Biochemist: How does a binder grip exposed strands where greasy side chains lie beside charged ones and backbone groups need partners? That is the problem posed by this site on a RidA family protein from Alphaproteobacteria.

The target: MMSWKFALIGAALLCATALPAAAQRVVPPGQTIFFFSGTTADPLNPAIPAGSPGRMGDTVQQTDSALNKLQGMLAAKGLGFGDVVKATVFLVADPAKGGQMDFAGLNGEWAKRFGTTDQPNRPSRSAFQITQLPLPGALVEVELIAAKQMP

The starting minibinder, 82 residues long: SKSPEEIARELLDAFKKKFPDLKPRSAIQFIFNGEVYVLVTLEDGTRYILSPDEPPLVFGPNEDFSLPSKGEFIGRDLPLSN

This is the structural model for those sequences.
Amino acid sequence: MMSWKFALIGAALLCATALPAAAQRVVPPGQTIFFFSGTTADPLNPAIPAGSPGRMGDTVQQTDSALNKLQGMLAAKGLGFGDVVKATVFLVADPAKGGQMDFAGLNGEWAKRFGTTDQPNRPSRSAFQITQLPLPGALVEVELIAAKQMP
Amino acid sequence: SKSPEEIARELLDAFKKKFPDLKPRSAIQFIFNGEVYVLVTLEDGTRYILSPDEPPLVFGPNEDFSLPSKGEFIGRDLPLSN
Repeated sequence: MMSWKFALIGAALLCATALPAAAQRVVPPGQTIFFFSGTTADPLNPAIPAGSPGRMGDTVQQTDSALNKLQGMLAAKGLGFGDVVKATVFLVADPAKGGQMDFAGLNGEWAKRFGTTDQPNRPSRSAFQITQLPLPGALVEVELIAAKQMP
Repeated sequence: SKSPEEIARELLDAFKKKFPDLKPRSAIQFIFNGEVYVLVTLEDGTRYILSPDEPPLVFGPNEDFSLPSKGEFIGRDLPLSN
């Protein structure tokens, strides 16, 4: 037997530090909270066999693909990147970066979607290096939590 | 009384002790309806929601889900080890 408990709590918290500014996102009462599964890139070069170099692309290319897929998944629920309240990013060492994770490549693509002039909201985010993702050649996996008042 | 962080730590520690062969890759503590929960993601993408008073909920690697909220949601990372 399974139950989900519901509470009515209205609170807004802003991180008041000069840097970094976006430590917390607070969900107002009455919103639906959406938990999206972790998402990896589509193959950059699908004609290249699975597991072969060059199939999945580098961290920049994989981040772009994963975020484009997530944009579509969000839109299917009536959501946009501005509704994302928490993000977890798993990074694997990138062979194109001498076997180190490409945090700057992640951040470059991230900044195109979060904290822009047109979409100023940023989720609370953690990014971690891990040894390997299950999909061969995957260097990035993005897990999002979103919230929005639904009609 | 325990802080939300202490409760979340106890939930994760109990989970790891009960299921020592599972391989978590991340954990997020969150508050929902005034209660503390932990979302654990395994290396294979399986997700567990841990709660103080109920058995864990389990979701497959590609399974999305949603919760209607009447309250505040504050998600924070929870280190996998102390």

Structural biologist: Every structure and binding change here is a computed prediction, not an observation. We compare each candidate with the best design so far.

Biochemist: True or false: p.Pro68Lys+p.Gly71Glu costs the binder some binding.

Structural biologist: False; predicted binding rises greatly, and both edits stay. In the binder's fifth strand, Lys68 rests against target Gly30, which proline does not. Loop residue 71 stays peripheral, while binder Glu72 gains target Pro29. Replacing proline may suit the strand, but neither edit is isolated.

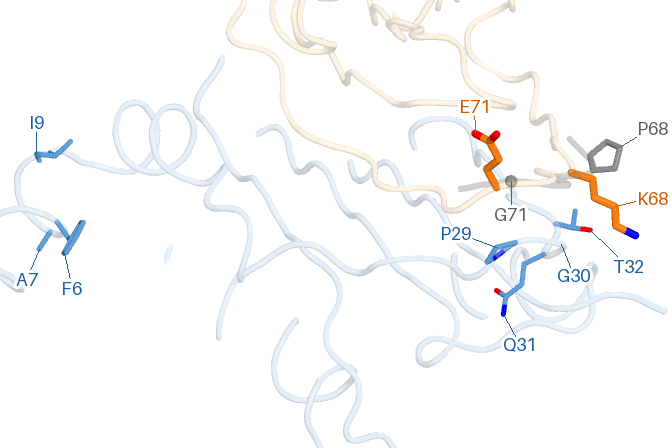
The p.Pro68Lys+p.Gly71Glu edits near target Pro29 to Thr32, with old side chains gray, new ones orange and target residues blue. In every panel, a dashed line is a polar contact in that particular model; the description keeps to bonds found in a majority of the models.

Biochemist: Can p.Leu67Ala+p.Glu71Gln out-bind that design?

Structural biologist: No, it is predicted to fall far short. Binder Leu67 pairs its backbone with target Ile33 and leans on Phe35; the candidate has no reliable placement. Alanine may leave that greasy patch uncovered, though the other edit could contribute.

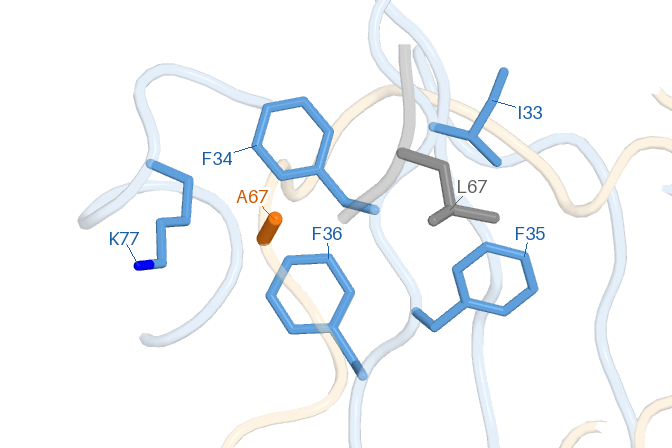
The p.Leu67Ala edit, overlaid on the earlier pose, near target Ile33 and Phe35.

Biochemist: How is binding affected by p.Glu71Asp+p.Asp77Ile?

Structural biologist: Very negatively, in the prediction. Binder residue 71 remains marginal. Loop residue Asp77 trades a salt bridge with target Lys86 and a hydrogen bond to Ser126 for nonpolar contact with Ser126 and Phe128. Losing those polar bonds is the likelier cause.

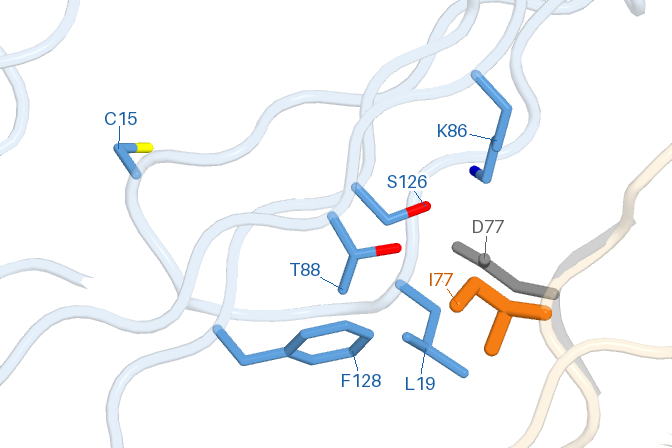
The p.Asp77Ile edit near target Lys86, Ser126 and Phe128.

Biochemist: Would you keep or drop p.Asp77Ser?

Structural biologist: Drop it; predicted binding suffers. Serine hydrogen-bonds to both target Lys86 and Ser126 but forms no salt bridge, suggesting that the charge itself matters.

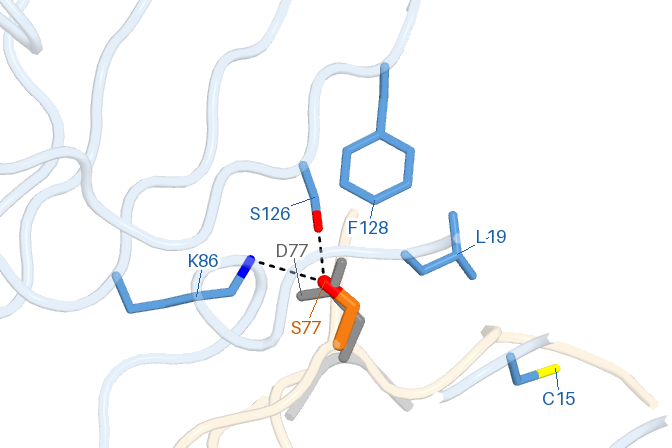
The p.Asp77Ser edit near target Lys86 and Ser126.

Biochemist: Would p.Asn62Leu compromise the binder's hold?

Structural biologist: Yes, severely, by the prediction, with no trustworthy pose left. Binder Asn62 only grazes target Ser37, so contacts don't explain it. Perhaps asparagine supports the loop's shape.

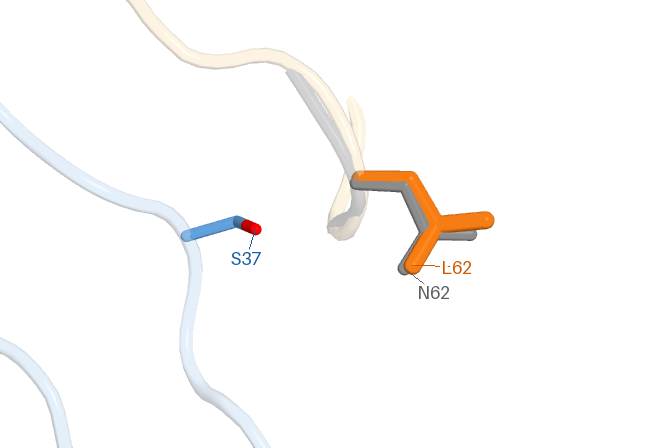
The p.Asn62Leu edit near target Ser37.

Biochemist: True or false: p.Glu72Asp+p.Phe73Leu loses binding.

Structural biologist: True, as modelled, and the binder shifts. Its loop residue Phe73 bonds to target Val27 through the backbone and nestles among Val27, Ile33, Phe35 and Ile145; leucine merely brushes Val26. Shortening binder Glu72 also loosens contact with target Val26 and Pro29, so either edit could be responsible.

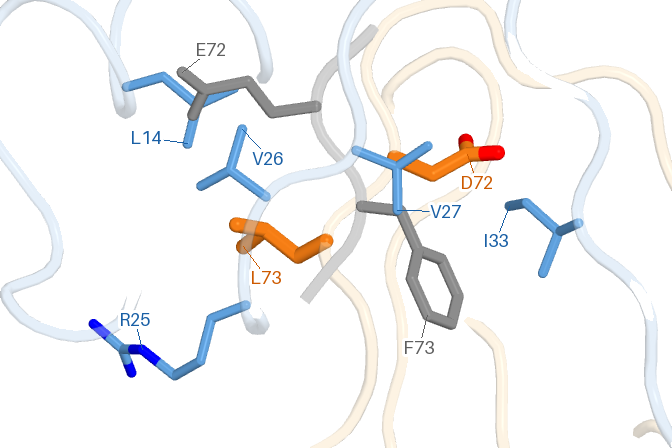
The p.Glu72Asp+p.Phe73Leu edits near target Val26, Val27 and Ile33, with the old binder overlaid on the new pose.

Biochemist: Can p.Leu78Lys beat the best design so far?

Structural biologist: No, its predicted binding is far weaker, and its placement is uncertain. Binder Leu78, in a loop, has no consistent target contact, so the interface offers no explanation.

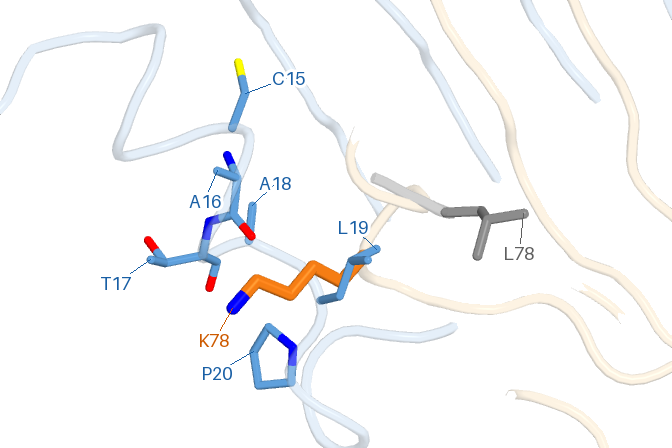
The p.Leu78Lys edit, overlaid on the earlier pose, near target Cys15 to Pro20.

Biochemist: What does p.Arg47Val+p.Glu71Trp do to binding?

Structural biologist: The prediction is a large loss. From the binder's third strand, Arg47 hydrogen-bonds to the backbone of target Phe36, which valine's side chain cannot do. Binder Trp71 adds bulk without gaining real contact. Their separate effects are unknown.

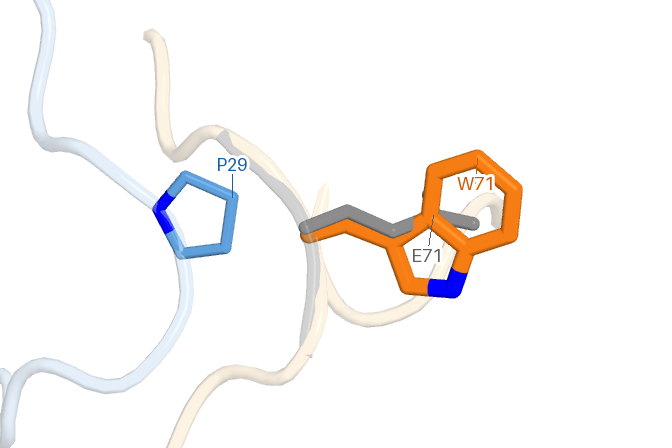
The p.Glu71Trp edit near target Pro29.

Biochemist: Keep or drop p.Arg76Phe?

Structural biologist: Drop it; computed binding declines. Binder Arg76 lies along target Gln24, which the ring hardly reaches, and binder Phe73 loses target Ile145. A flexible, polar side chain seems to suit this loop position better.

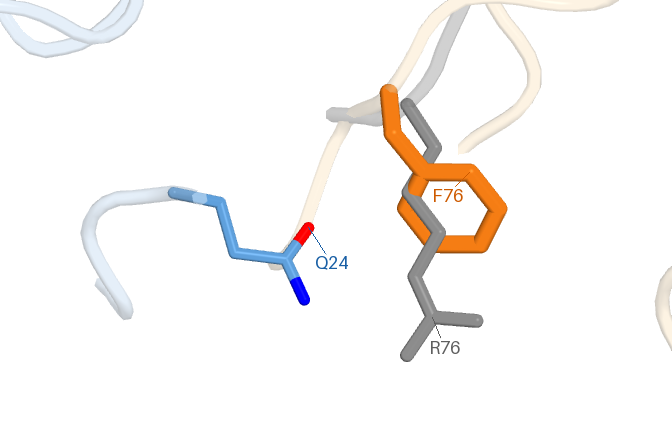
The p.Arg76Phe edit near target Gln24, with the old binder overlaid on the new pose.

Biochemist: Is p.Leu67Phe likely to compromise the hold?

Structural biologist: Unlikely; the hold is predicted to tighten, so it is carried forward. The backbone pairing with target Ile33 and the contact with Phe35 both persist. The larger ring probably covers that hydrophobic surface more fully, which fits the loss in the alanine candidate.

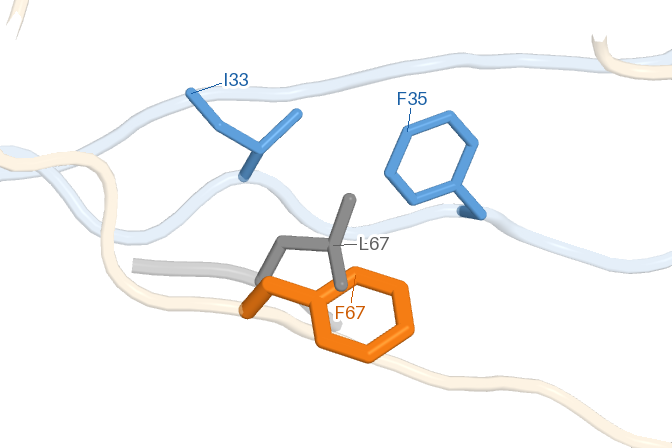
The p.Leu67Phe edit near target Ile33 and Phe35.

Biochemist: True or false: p.Glu71Ala+p.Phe73Ile costs binding.

Structural biologist: True, and the predicted cost is large. Binder Ile73 keeps the backbone bond to target Val27, but of the hydrophobic cluster it holds only Ile33. Binder residue 71 stays peripheral. I suspect the missing ring, although both replacements of Phe73 come with another edit.

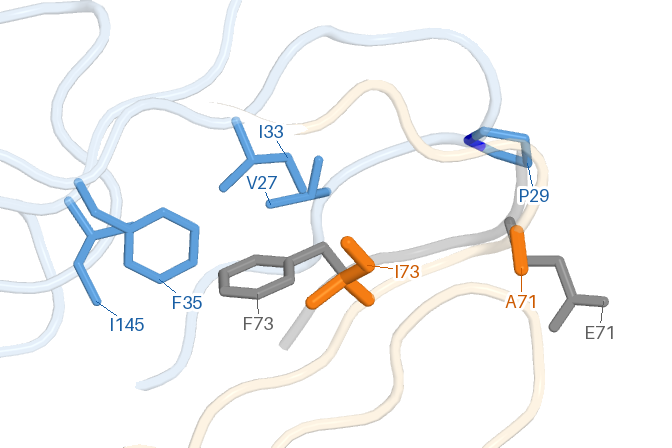
The p.Glu71Ala+p.Phe73Ile edits near target Val27, Pro29, Ile33, Phe35 and Ile145.

Biochemist: Can p.Arg25Tyr out-bind the best design so far?

Structural biologist: No, it trails badly in the prediction. In the binder's first strand, Arg25 lies against target Phe90 and forms salt bridges with Glu141 and Glu143. Tyrosine keeps Phe90, adding Ile130 and a hydrogen bond to the Gln132 backbone, but these apparently cannot replace the charge pairing.

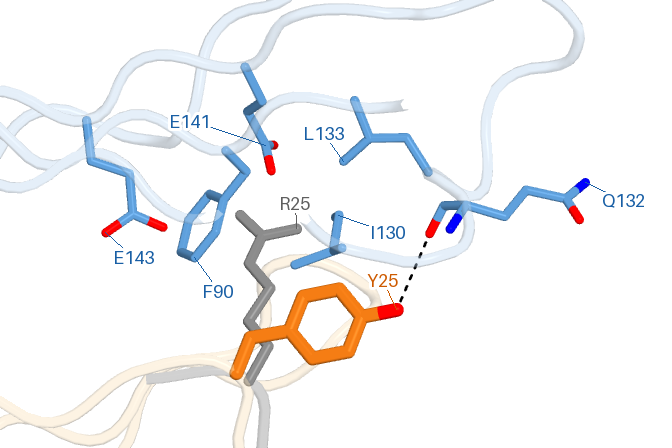
The p.Arg25Tyr edit near target Phe90, Ile130, Gln132, Glu141 and Glu143.

Biochemist: How does binding respond to p.Ile74Trp?

Structural biologist: It is predicted to fall sharply. Binder loop residue Ile74 touches target Gln24 and Val26, whereas tryptophan finds no stable partner. The pose moves, and binder Ser69 loses its backbone bond to target Gly30. The double ring may be too bulky.

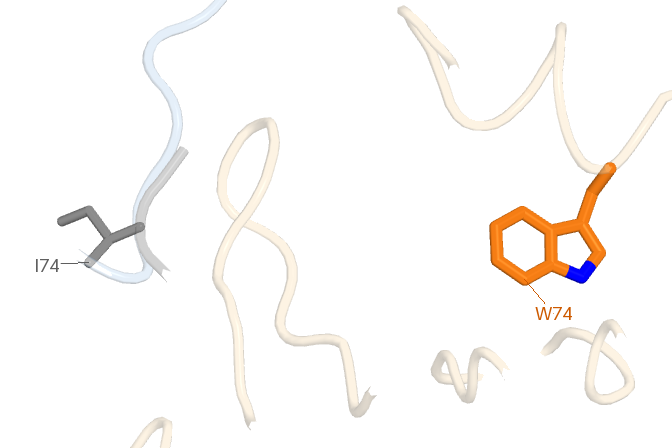
The p.Ile74Trp edit, with the old binder overlaid on the new pose and no target residue close enough to draw.

Biochemist: Would you keep p.Arg25Leu?

Structural biologist: No; modelled binding suffers. Leucine contacts target Phe90 and Ile130 but gives up both salt bridges. Binder Arg47 picks up target Glu143, perhaps softening the loss. As with tyrosine, the positive charge seems to be missed.

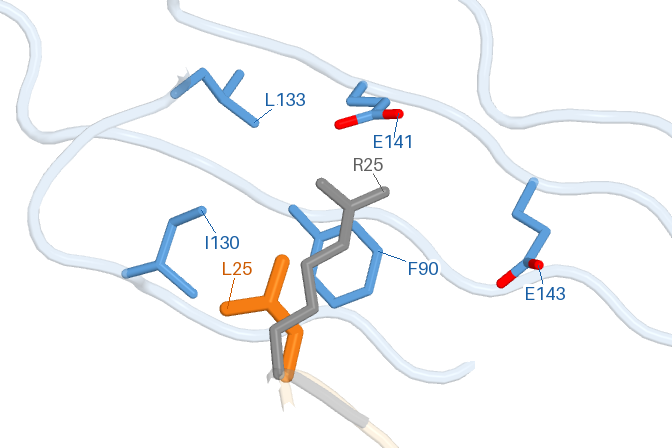
The p.Arg25Leu edit near target Phe90, Ile130, Glu141 and Glu143.

Biochemist: Would p.Gly75Pro+p.Leu78Val loosen the hold?

Structural biologist: Unlikely; a firmer hold is predicted, and both edits stay. Binder Pro75 presses against target Lys86, which glycine only skims, and may stiffen the loop. Binder Val78, like leucine, has no lasting target contact, while binder Phe30 gains target Phe35. The credit cannot be divided.

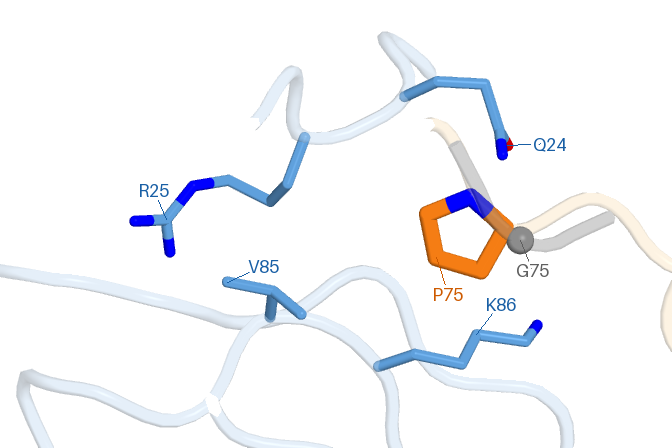
The p.Gly75Pro+p.Leu78Val candidate at binder position 75, near target Gln24 and Lys86.

Biochemist: True or false: p.Ile74Tyr costs binding.

Structural biologist: False; predicted binding is about the same, and isoleucine stays. Tyrosine keeps target Val26 and exchanges Gln24 for the target's Arg25. A single ring apparently fits where tryptophan does not.

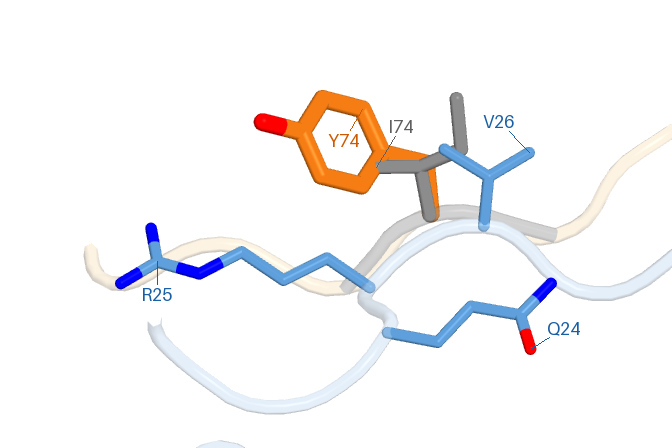
The p.Ile74Tyr edit near target Gln24, Arg25 and Val26.

Biochemist: Can p.Thr41Ser out-bind the best design so far?

Structural biologist: Yes, the prediction says it can, and it is carried forward. In the binder's second strand, Ser41 hydrogen-bonds to target Glu143, which threonine only brushes in the preceding design. Threonine makes that bond in some other designs, so losing the methyl may simply make it easier to form.

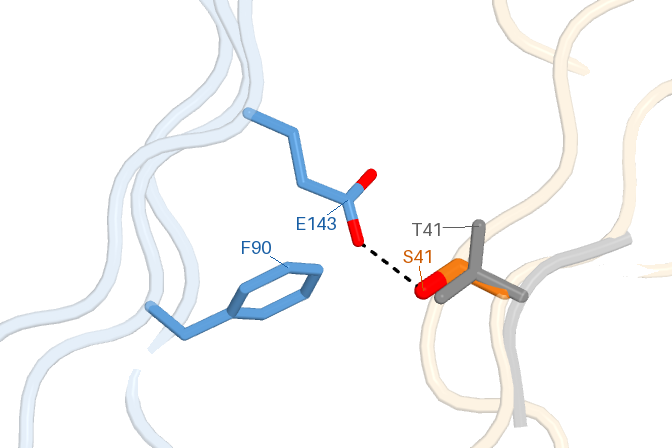
The p.Thr41Ser edit near target Phe90 and Glu143.

Biochemist: How is binding affected by p.Asp64Asn?

Structural biologist: It isn't, really, in the prediction, so aspartate stays. Either residue in this binder loop touches target Phe36 and hydrogen-bonds to the backbone and side chain of Ser37. Charge appears unnecessary here.

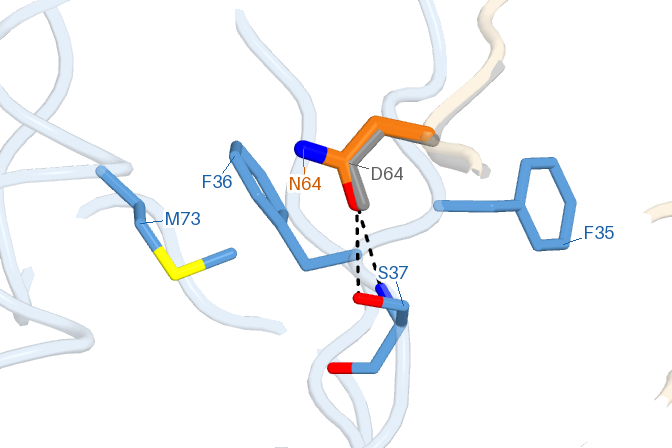
The p.Asp64Asn edit near target Phe36 and Ser37.

Biochemist: Which design comes out best overall?

Structural biologist: The one carrying p.Thr41Ser+p.Leu67Phe+p.Pro68Lys+p.Gly71Glu+p.Gly75Pro+p.Leu78Val. It is predicted to bind far better than the start, with a confidently modelled interface.

Its sequence: SKSPEEIARELLDAFKKKFPDLKPRSAIQFIFNGEVYVLVSLEDGTRYILSPDEPPLVFGPNEDFSFKSKEEFIPRDVPLSN

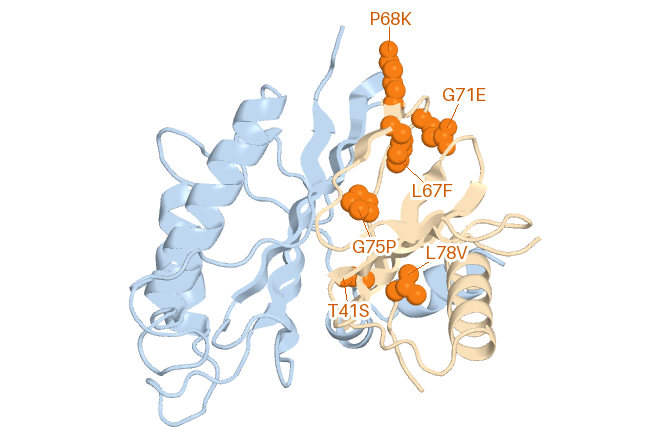
The final complex, with the target pale blue, the binder pale orange and side chains that differ from the start as orange spheres.

Biochemist: So what does this target want from a binder?

Structural biologist: The predictions favor a strand, binder residues 65 to 69, that pairs with the target backbone between Gly30 and Phe35. They favor phenylalanine at binder 67, and probably 73, to cover the hydrophobic patch around target Ile33 and Phe35.

Around that core they favor matched charges: binder Arg25 against target Glu141 and Glu143, and binder Asp77 against Lys86. Hydrogen bonds come from binder Ser41 to target Glu143, Arg47 to the Phe36 backbone, Arg76 to Gln24, and aspartate or asparagine at 64 to Ser37. Binder Lys68, Glu71, Pro75 and Val78 are favored only as the pairs in which they arrive.

On the binder, the predictions argue against neutralizing 25 or 77, shrinking the side chains at 67 and 73, and placing tryptophan at 74 or phenylalanine at 76. They also disfavor leucine at 62 and lysine at 78, even though those positions have little contact with the target.